The target is an arginine transporter from Loktanella.

Target sequence: MRIIFLGLALVTLNSCGAGVRGEMGKACMASGRSAANSALCSCVQKTANGTLTNRDQKLASTFFEDPQKAQDIRQSDSSTHEAFWTRYRKFTGQAERSCR

Starting antibody Fv, with each chain numbered sequentially: VH: QVQLVESGGGLIQPGGSLRLSCAASGFPVDDYFMSWVRQAPGKGLEWVSVIYPNGITYYADSVKGRFTISRDNSKNTLYLQMNSLRAEDTAVYYCARHELLDLIIAYWGQGTLVTVSS VL: QSALTQPPSASGSPGQSVTISCTGTSSVINKKSPFSWYQQHPGKAPKLMIYEDSERFSGVPDRFSGSKSGNTASLTVSGLQAEDEADYYCSSYINNDYQYVFGGGTKLTVL

Here is the predicted structure of the unmutated complex.
């Protein structure tokens, strides 16, 4: 009985409301922004959870401090980078629509 | 509604200085990549400068060392400080907002004219 | 000389299709660099039409389409209407230089 309730609470917490504490949300907040950006960065993390794998999110979080890295990956001939970029573009497009 | 309103253009002599302003509304100016793009009369578009959300800046070679992009987040305003102005700097200057997480220029102001002439 | 080359003009009759090309210099424009297209009417600010080679920006009619083959991007305007008469600019990035560049522009005339 206690394990079932704990499992449900963890699933609920993992799927919503963790925006600024996720890796993307933390990087977004740290990238030079005030507390006024917390709603934006929470939305970015939520969108990332729906469009990027955890591994994608680790890579994409580095773009906030080094935006040129995103350009380098966009221009890479690596098939791994090309696949990542396809998912990343879906993420950024959805964030632009949702995180106004 | 995204809105960008440029001001501060005018007539200036060569060697002079001018500061352009871009009042942004509908979004925080420090959440987006922001650019200046210029267009000389009868000519094409020329990118001038960009400021990133994290404050990193880049400049076209033609203006590097003379122009400085900056912002004041409390006023939600982007600036372009232009020093050592030359006749070839004569143009309409546009303020532009990029996409949220990308360098694609998506929204433009209506521009402000800078004329550098004796 | 611009790193992006466009024809200076293009024309078509109402209802027809016109394709405007934009060729990047391969030593300057990475083959993976995305192309965007902007429309500018006289006295007006530019308007984003196409980005990431083929994606239409919000509110852009589907008669505007973009494609890319090698270092040449193409904007196709089908079902030409009088209001499509404007200047069209392509844009992309210079390799590893943090510089955003525009083509010289193409004046589209609707006959």
């Amino acid at each position: 009985m206690r394990i079932i309730f704990l499992g449900l609470a963890l699933v609920t917490l993992n799927s919503c409301g963790a925006g600024v504490r996720g890796e993307m949300g933390k990087a977004c907040m740290a990238s030079g922004r005030s507390a006024a950006n917390s709603a934006l960065c929470s939305c970015v993390q939520k969108t990332a959870n729906g469009t990027l794998t955890n591994r994608d999110q680790k890579l994409a979080s580095t773009f906030f401090e080094d935006p040129q890295k995103a350009q380098d990956i966009r221009q890479s001939d690596s098939s791994t980078h090309e696949a990542f970029w396809t998912r990343y573009r879906k993420f950024t497009g959805q964030a632009e629509r949702s995180c106004r | 509604q995204v809105q960008l309103v440029e001001s501060g253009g005018g007539l200036i002599q060569p060697g002079g200085s001018l500061r352009l302003s871009c009042a942004a509304s509908g979004f925080p100016v420090d959440d987006y990549f922001m650019s200046w793009v210029r267009q000389a009369p009868g000519k094409g578009l020329e990118w001038v400068s960009v400021i990133y959300p994290n404050g990193i800046t880049y400049y076209a070679d033609s203006v590097k060392g003379r122009f400085t992009i900056s912002r004041d987040n409390s006023k939600n305003t982007l600036y372009l400080q232009m020093n050592s102005l030359r006749a070839e700097d004569t143009a309409v200057y546009y303020c532009a907002r990029h996409e949220l997480l990308d360098l694609i220029i998506a929204y433009w102001g209506q521009g402000t004219l800078v004329t550098v002439s004796s | 000389q611009s790193a992006l080359t466009q024809p200076p003009s293009a024309s078509g009759s109402p209802g027809q299709s016109v394709t405007i090309s934009c060729t990047g210099t391969s030593s300057v424009i990475n083959k993976k660099s995305p192309f965007s297209w902007y429309q500018q009417h006289p006295g007006k600010a530019p308007k984003l039409m196409i980005y990431e080679d083929s994606e239409r920006f919000s509110g852009v009619p589907d008669r505007f389409s973009g494609s890319k083959s090698g270092n040449t991007a193409s904007l196709t305007v089908s079902g030409l209407q009088a209001e499509d008469e404007a200047d069209y600019y392509c844009s992309s990035y210079i390799n590893n230089d943090y510089q955003y560049v525009f083509g010289g522009g193409t004046k589209l005339t609707v006959l």

All structures and binding effects here are computed rather than measured, and it would take experiments to confirm them.

## Heavy-chain Asn54Ser

Heavy-chain Asn54, in CDR-H2, only grazes target Ser31, Phe64, Glu65 and Pro67. Shortening it to serine leaves predicted binding about the same. The serine makes a backbone-to-backbone hydrogen bond with target Ser31, while target Arg89 trades its salt bridge with heavy-chain Asp102 for one with light-chain Glu55. The asparagine side chain probably contributes little, and the starting design remains the parent.

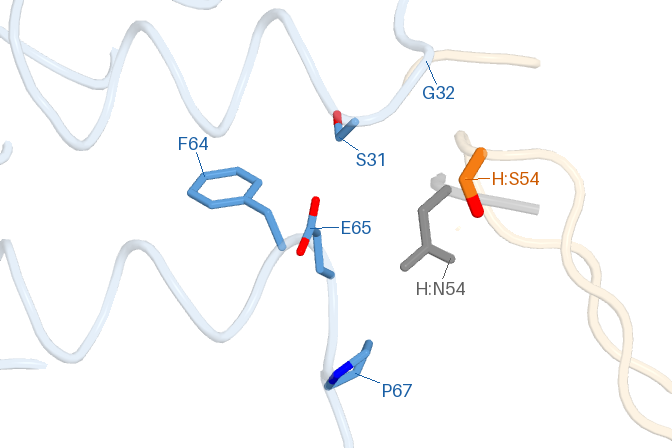
Heavy-chain Asn54Ser, with the old side chain in gray, the new one in orange, and target Ser31, Phe64, Glu65 and Pro67 in blue. Only one of the repeated predictions is pictured each time, with dashes for its possible hydrogen bonds; the text follows the consensus of the predictions, so the two can differ.

## Light-chain Ser33Ala

In CDR-L1, light-chain Ser33 hydrogen-bonds to target Gln75, and alanine removes its hydroxyl. The swap is expected to help, so this variant becomes the parent.

Alanine itself hardly reaches Gln75, but other light-chain residues gain contacts: Pro34 settles against target Gln75, the Lys32 backbone hydrogen-bonds to target Arg74, and Glu52 lies against that arginine. A closer fit here may outweigh the loss of both the serine's hydrogen bond and the salt bridge from heavy-chain Asp102 to target Arg74.

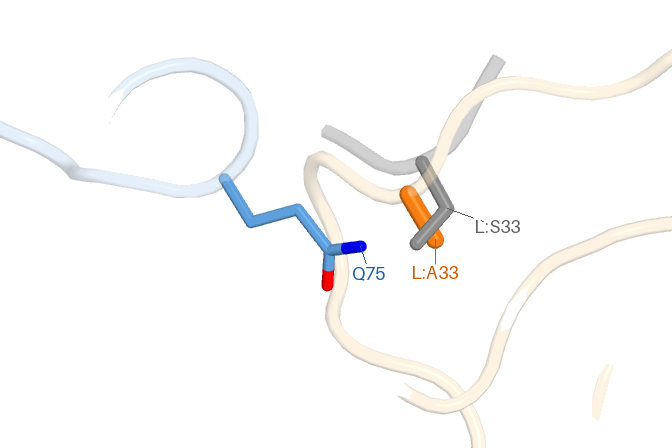
Light-chain Ser33Ala beside target Gln75.

## Light-chain Lys32Arg

Next door, light-chain Lys32 forms a salt bridge with target Glu82, rests on target Gln75 and bonds through its backbone to target Arg74. With arginine in its place, predicted binding is essentially unchanged, and the parent stays. Arginine keeps those interactions and adds a hydrogen bond to the target Ser76 backbone and a salt bridge to target Asp77. These polar contacts may only repay the cost of shedding water and ordering the side chain.

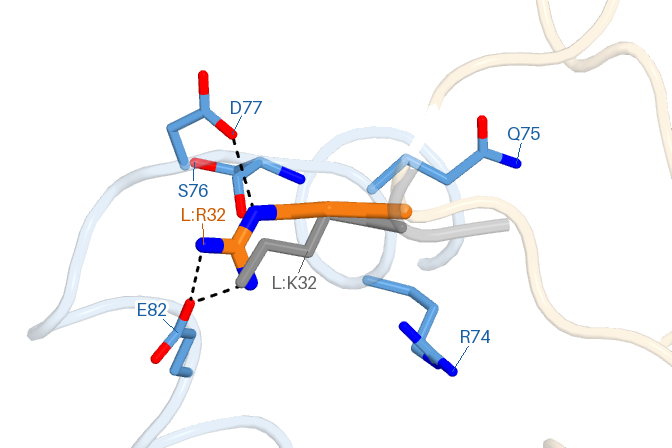
Light-chain Lys32Arg with target Arg74, Gln75, Ser76, Asp77 and Glu82.

## Heavy-chain Tyr52Trp

Heavy-chain Tyr52, in CDR-H2, lies against target Pro67. Enlarging it to tryptophan is predicted to destabilize the complex, so tyrosine is retained. Tryptophan still meets the proline but finds no new partner, while target Gln75 exchanges contact with light-chain Pro34 for light-chain Asn95. The bigger ring may seat the antibody less comfortably.

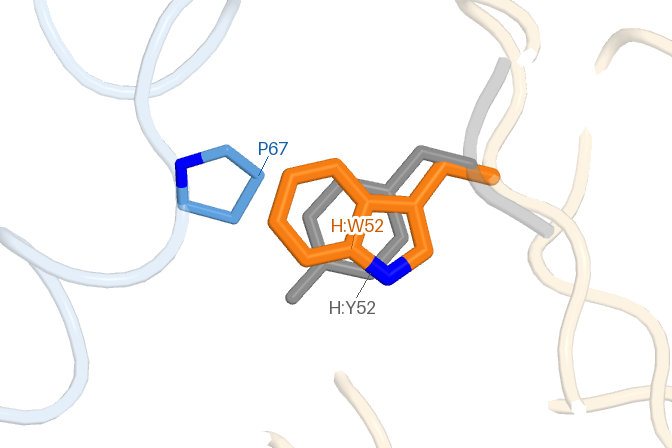
Heavy-chain Tyr52Trp next to target Pro67.

## Light-chain Lys32Tyr

This variant puts tyrosine in place of light-chain Lys32, the partner of target Arg74, Gln75 and Glu82. Predicted binding is much weaker, and the swap is dropped. The tyrosine cannot be placed reliably, so its contacts are unknown. Since arginine is tolerated, the position probably needs a flexible, positive side chain facing the target's acidic patch.

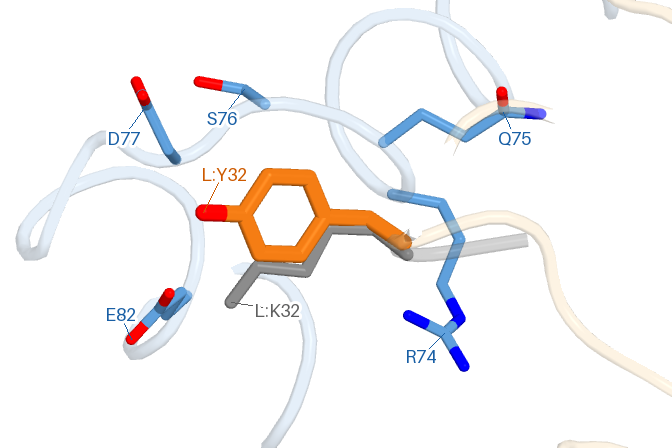
Light-chain Lys32Tyr with target Arg74, Gln75, Asp77 and Glu82.

## Light-chain Asn30Gly

Light-chain Asn30, also in CDR-L1, leans on target Gln75. Removing its side chain with glycine is expected to hurt, and the parent stands. Glycine scarcely meets the glutamine, and although light-chain Lys32 gains a hydrogen bond to the target Ser76 backbone, the salt bridge from heavy-chain Arg97 to target Glu96 disappears. Lost packing and a floppier loop could both contribute.

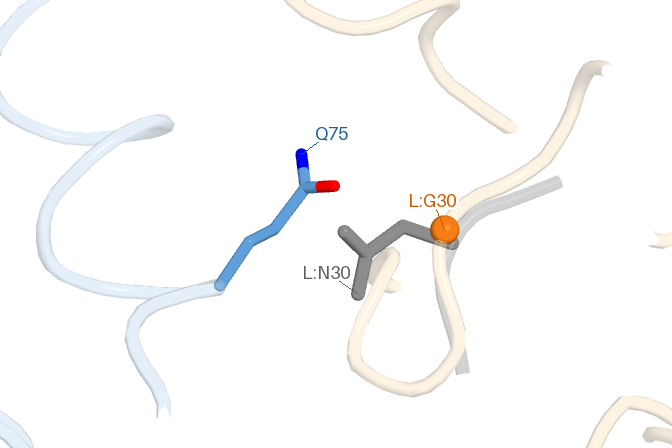
Light-chain Asn30Gly beside target Gln75.

## Heavy-chain Pro28Thr

Heavy-chain Pro28 sits in CDR-H1 and has no lasting contact with the target. With threonine there, predicted binding is stronger, and the swap is carried forward. Threonine does not engage the target either, and heavy-chain Asp30 loses a hydrogen bond to the target Ser34 backbone. The contacts do not explain the gain, though releasing proline's backbone constraint might let the loop settle differently.

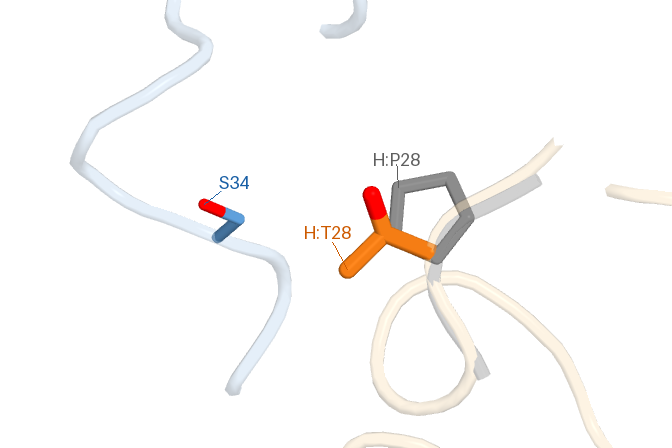
Heavy-chain Pro28Thr shown with target Ser34.

## Heavy-chain Leu101Ser

In CDR-H3, heavy-chain Leu101 nestles against target Phe64, Phe91 and Thr92, all on helices. Swapping it for serine is predicted to destabilize the complex severely, so leucine stays. No trustworthy bound arrangement emerges for this variant. Most likely, a small polar side chain cannot cover the aromatic surface that leucine buries.

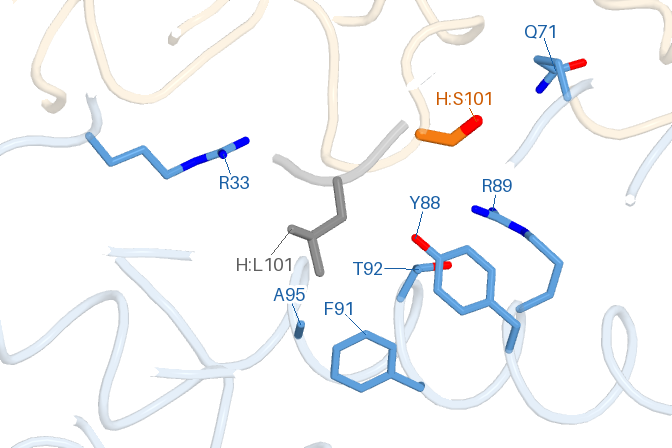
Heavy-chain Leu101Ser laid onto the parent's pose, with target Tyr88, Phe91, Thr92 and Ala95.

## Heavy-chain Leu100Asp

The adjacent heavy-chain Leu100 touches target Leu40, and its backbone hydrogen-bonds to target Arg33 and Glu96. Aspartate here is expected to hurt badly and is not kept.

The antibody shifts, leaving the aspartate without a stable partner. Heavy-chain Asp31 comes away from target Leu40, and heavy-chain Arg97 loses its salt bridge to target Glu96. A carboxylate is probably unwelcome on a hydrophobic surface with a glutamate nearby.

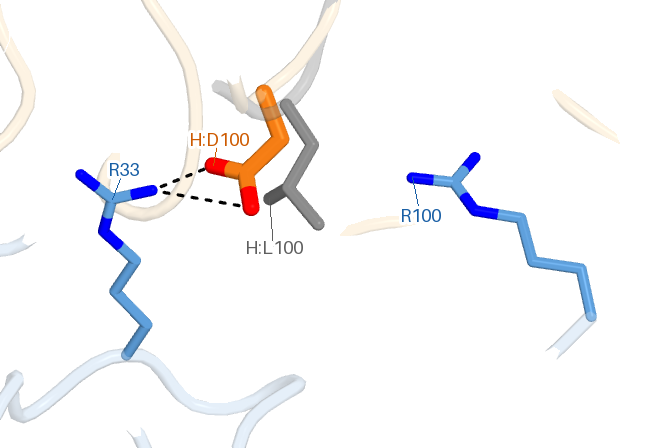
Heavy-chain Leu100Asp, with the parent laid onto the variant's pose, alongside target Arg33 and Arg100.

## Heavy-chain Tyr32Ser

Heavy-chain Tyr32, in CDR-H1, just brushes target Cys99. Cutting it down to serine weakens predicted binding, and the parent is unchanged. Serine makes no persistent contact; heavy-chain Asp30 gains contacts with target Arg33 and Ser34, while the heavy-chain Leu100 backbone lets go of that arginine. The ring may matter mainly as a support for the surrounding loops.

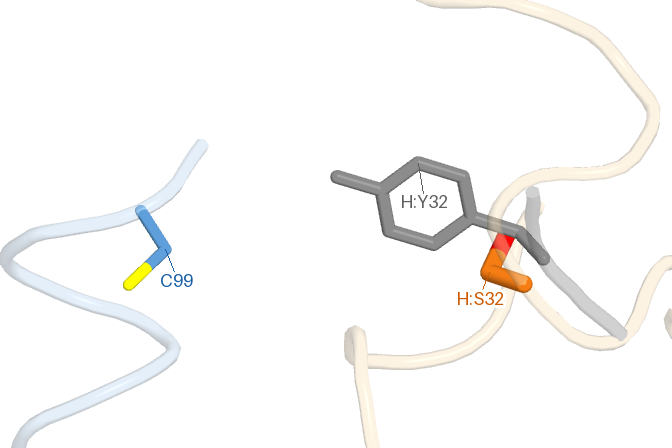
Heavy-chain Tyr32Ser shown with target Cys99.

## Heavy-chain Tyr52Ser

In the current parent, heavy-chain Tyr52 both covers target Pro67 and hydrogen-bonds to target Gln68. The serine variant has far weaker predicted binding and is set aside. Its placement is too uncertain to read contacts from. Taken with the tryptophan result, this suggests that the site prefers a ring of tyrosine's size, perhaps with its hydroxyl too.

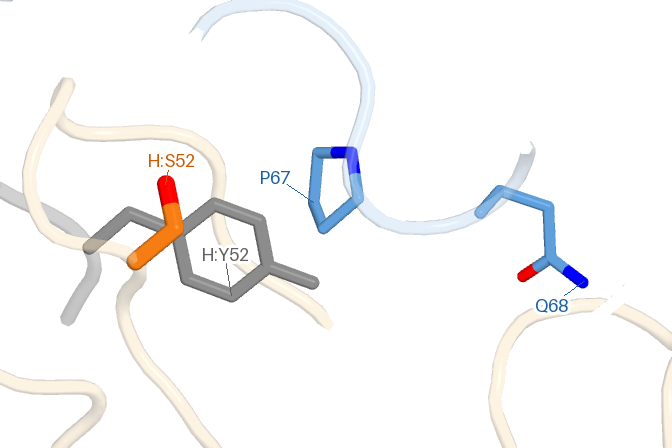
Heavy-chain Tyr52Ser with target Pro67 and Gln68.

## Heavy-chain Phe33Leu

Heavy-chain Phe33 reaches target Pro67 from CDR-H1, and leucine keeps it hydrophobic while removing the ring. The swap is predicted to destabilize the complex greatly, so phenylalanine remains. Leucine only skims the proline, and heavy-chain Leu100 and Leu101 lose contact with target Arg33 and Thr92, respectively. Proline stacks well on aromatic faces, which may be why hydrophobicity alone falls short.

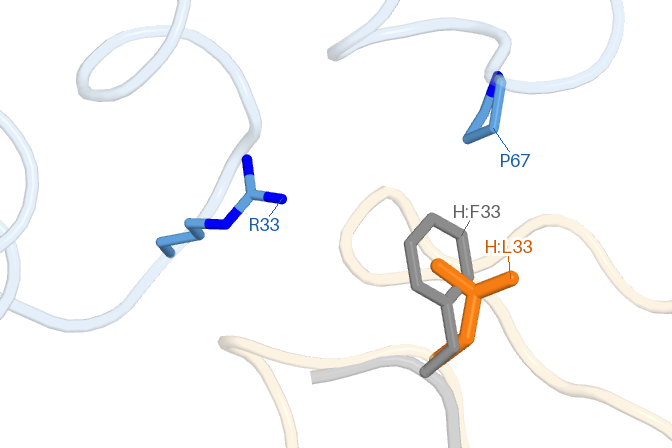
Heavy-chain Phe33Leu with target Arg33 and Pro67.

## Heavy-chain Phe33Tyr

Here tyrosine adds a hydroxyl to the same heavy-chain Phe33 ring that rests on target Pro67. The expected effect is neutral, and the parent is retained. Tyrosine preserves the proline contact, and heavy-chain Leu103 now joins in. This supports the idea that the aromatic face does the work.

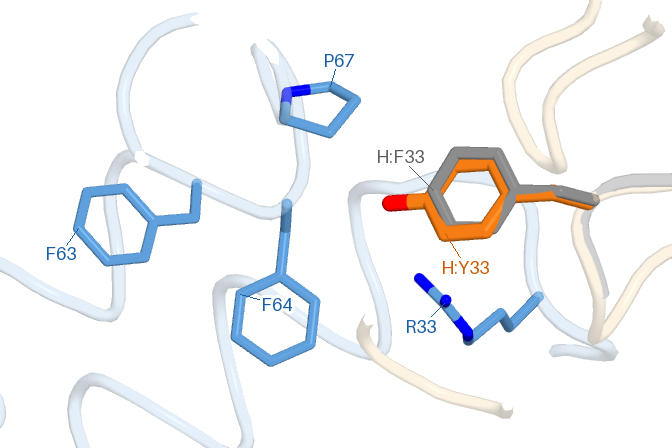
Heavy-chain Phe33Tyr with target Arg33, Phe63, Phe64 and Pro67.

## Heavy-chain Leu103Trp

Heavy-chain Leu103, in CDR-H3, makes only glancing contact with target Gln68 and Gln71. Replacing it with tryptophan makes predicted binding much weaker, and the variant is discarded. The indole does press against target Pro67 and Gln71, but heavy-chain Asp31 and Leu100 both lose target Leu40, and heavy-chain Asn54 loses its backbone bond to target Ser31. The added bulk seems to win local contact by prying other parts of the interface apart.

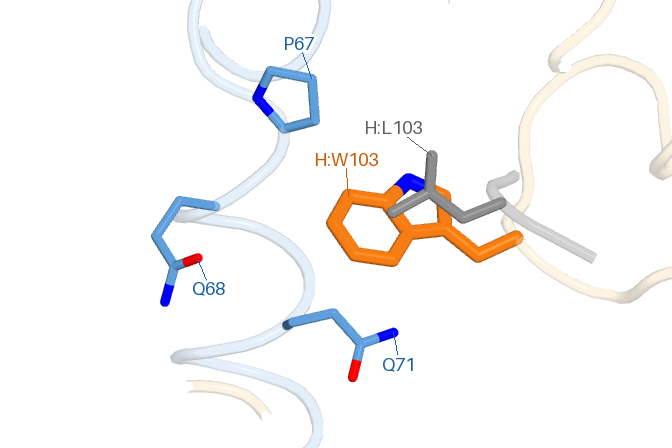
Heavy-chain Leu103Trp with target Pro67, Gln68 and Gln71.

## Heavy-chain Glu99Ile

Heavy-chain Glu99, in CDR-H3, lies against target Glu96, with their negative charges close together. Isoleucine in its place is predicted to stabilize the complex, and this variant becomes the parent.

Isoleucine still touches target Glu96. Heavy-chain Leu100 gains target Ala95, while heavy-chain Leu101 reaches target Val44 and bonds through its backbone to target Tyr88. Relief of charge repulsion probably lets the loop seat better, outweighing the loss of backbone hydrogen bonds to target Ser31 and Arg33.

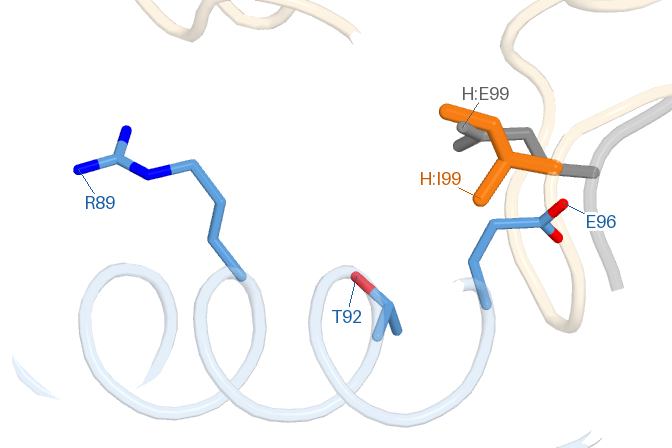
Heavy-chain Glu99Ile with target Arg89, Thr92 and Glu96.

## Heavy-chain Leu101Lys

Heavy-chain Leu101 now sits among target Val44, Phe64 and Phe91, its backbone bonded to target Tyr88. A swap to lysine is expected to hurt severely, so the parent keeps leucine. Of those partners, lysine retains only Phe64, and light-chain Lys31 loses its salt bridge to target Asp77. As with serine, the likely problem is a polar group in a hydrophobic pocket, which extra length does not remedy.

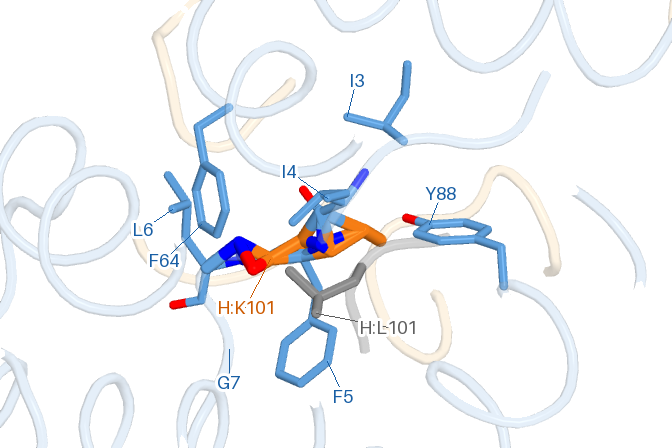
Heavy-chain Leu101Lys with target residues including Phe64 and Tyr88.

## The resulting design

The best design carries light-chain Ser33Ala with heavy-chain Pro28Thr and Glu99Ile. Its predicted binding is much stronger than that of the starting antibody, although confidence in the modelled interface is only moderate.

Final sequence: VH: QVQLVESGGGLIQPGGSLRLSCAASGFTVDDYFMSWVRQAPGKGLEWVSVIYPNGITYYADSVKGRFTISRDNSKNTLYLQMNSLRAEDTAVYYCARHILLDLIIAYWGQGTLVTVSS VL: QSALTQPPSASGSPGQSVTISCTGTSSVINKKAPFSWYQQHPGKAPKLMIYEDSERFSGVPDRFSGSKSGNTASLTVSGLQAEDEADYYCSSYINNDYQYVFGGGTKLTVL

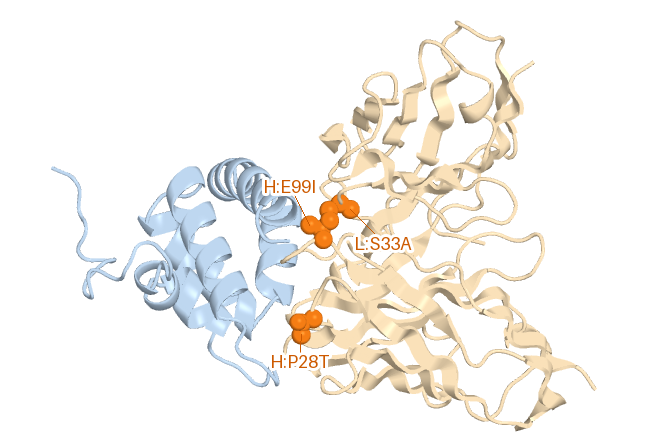
The whole final complex, with the target in pale blue, the antibody in pale orange and the side chains that differ from the start as orange spheres.

## What this target wants

The predictions favor a hydrophobic stretch in CDR-H3: heavy-chain Leu100 against target Leu40 and Ala95, heavy-chain Leu101 among target Val44, Phe64 and Phe91, and uncharged heavy-chain Ile99 beside target Glu96. They also favor aromatic rings on target Pro67, with phenylalanine or tyrosine at heavy-chain position 33 and tyrosine at heavy-chain position 52.

On the light chain, they prefer lysine or arginine at position 32 facing target Glu82, with alanine at 33 and asparagine at 30 beside target Gln75. Heavy-chain Thr28 and Tyr32 are favored despite little direct contact, perhaps through loop shape. The modelled interface also has salt bridges from heavy-chain Arg97 to target Glu96 and from light-chain Glu52 to target Arg74 and Arg89, though no swap tests them directly.

The predictions argue against polar or charged replacements for heavy-chain Leu100 and Leu101, acidic side chains near target Glu96, losing the rings around target Pro67, and tryptophan at heavy-chain positions 52 and 103.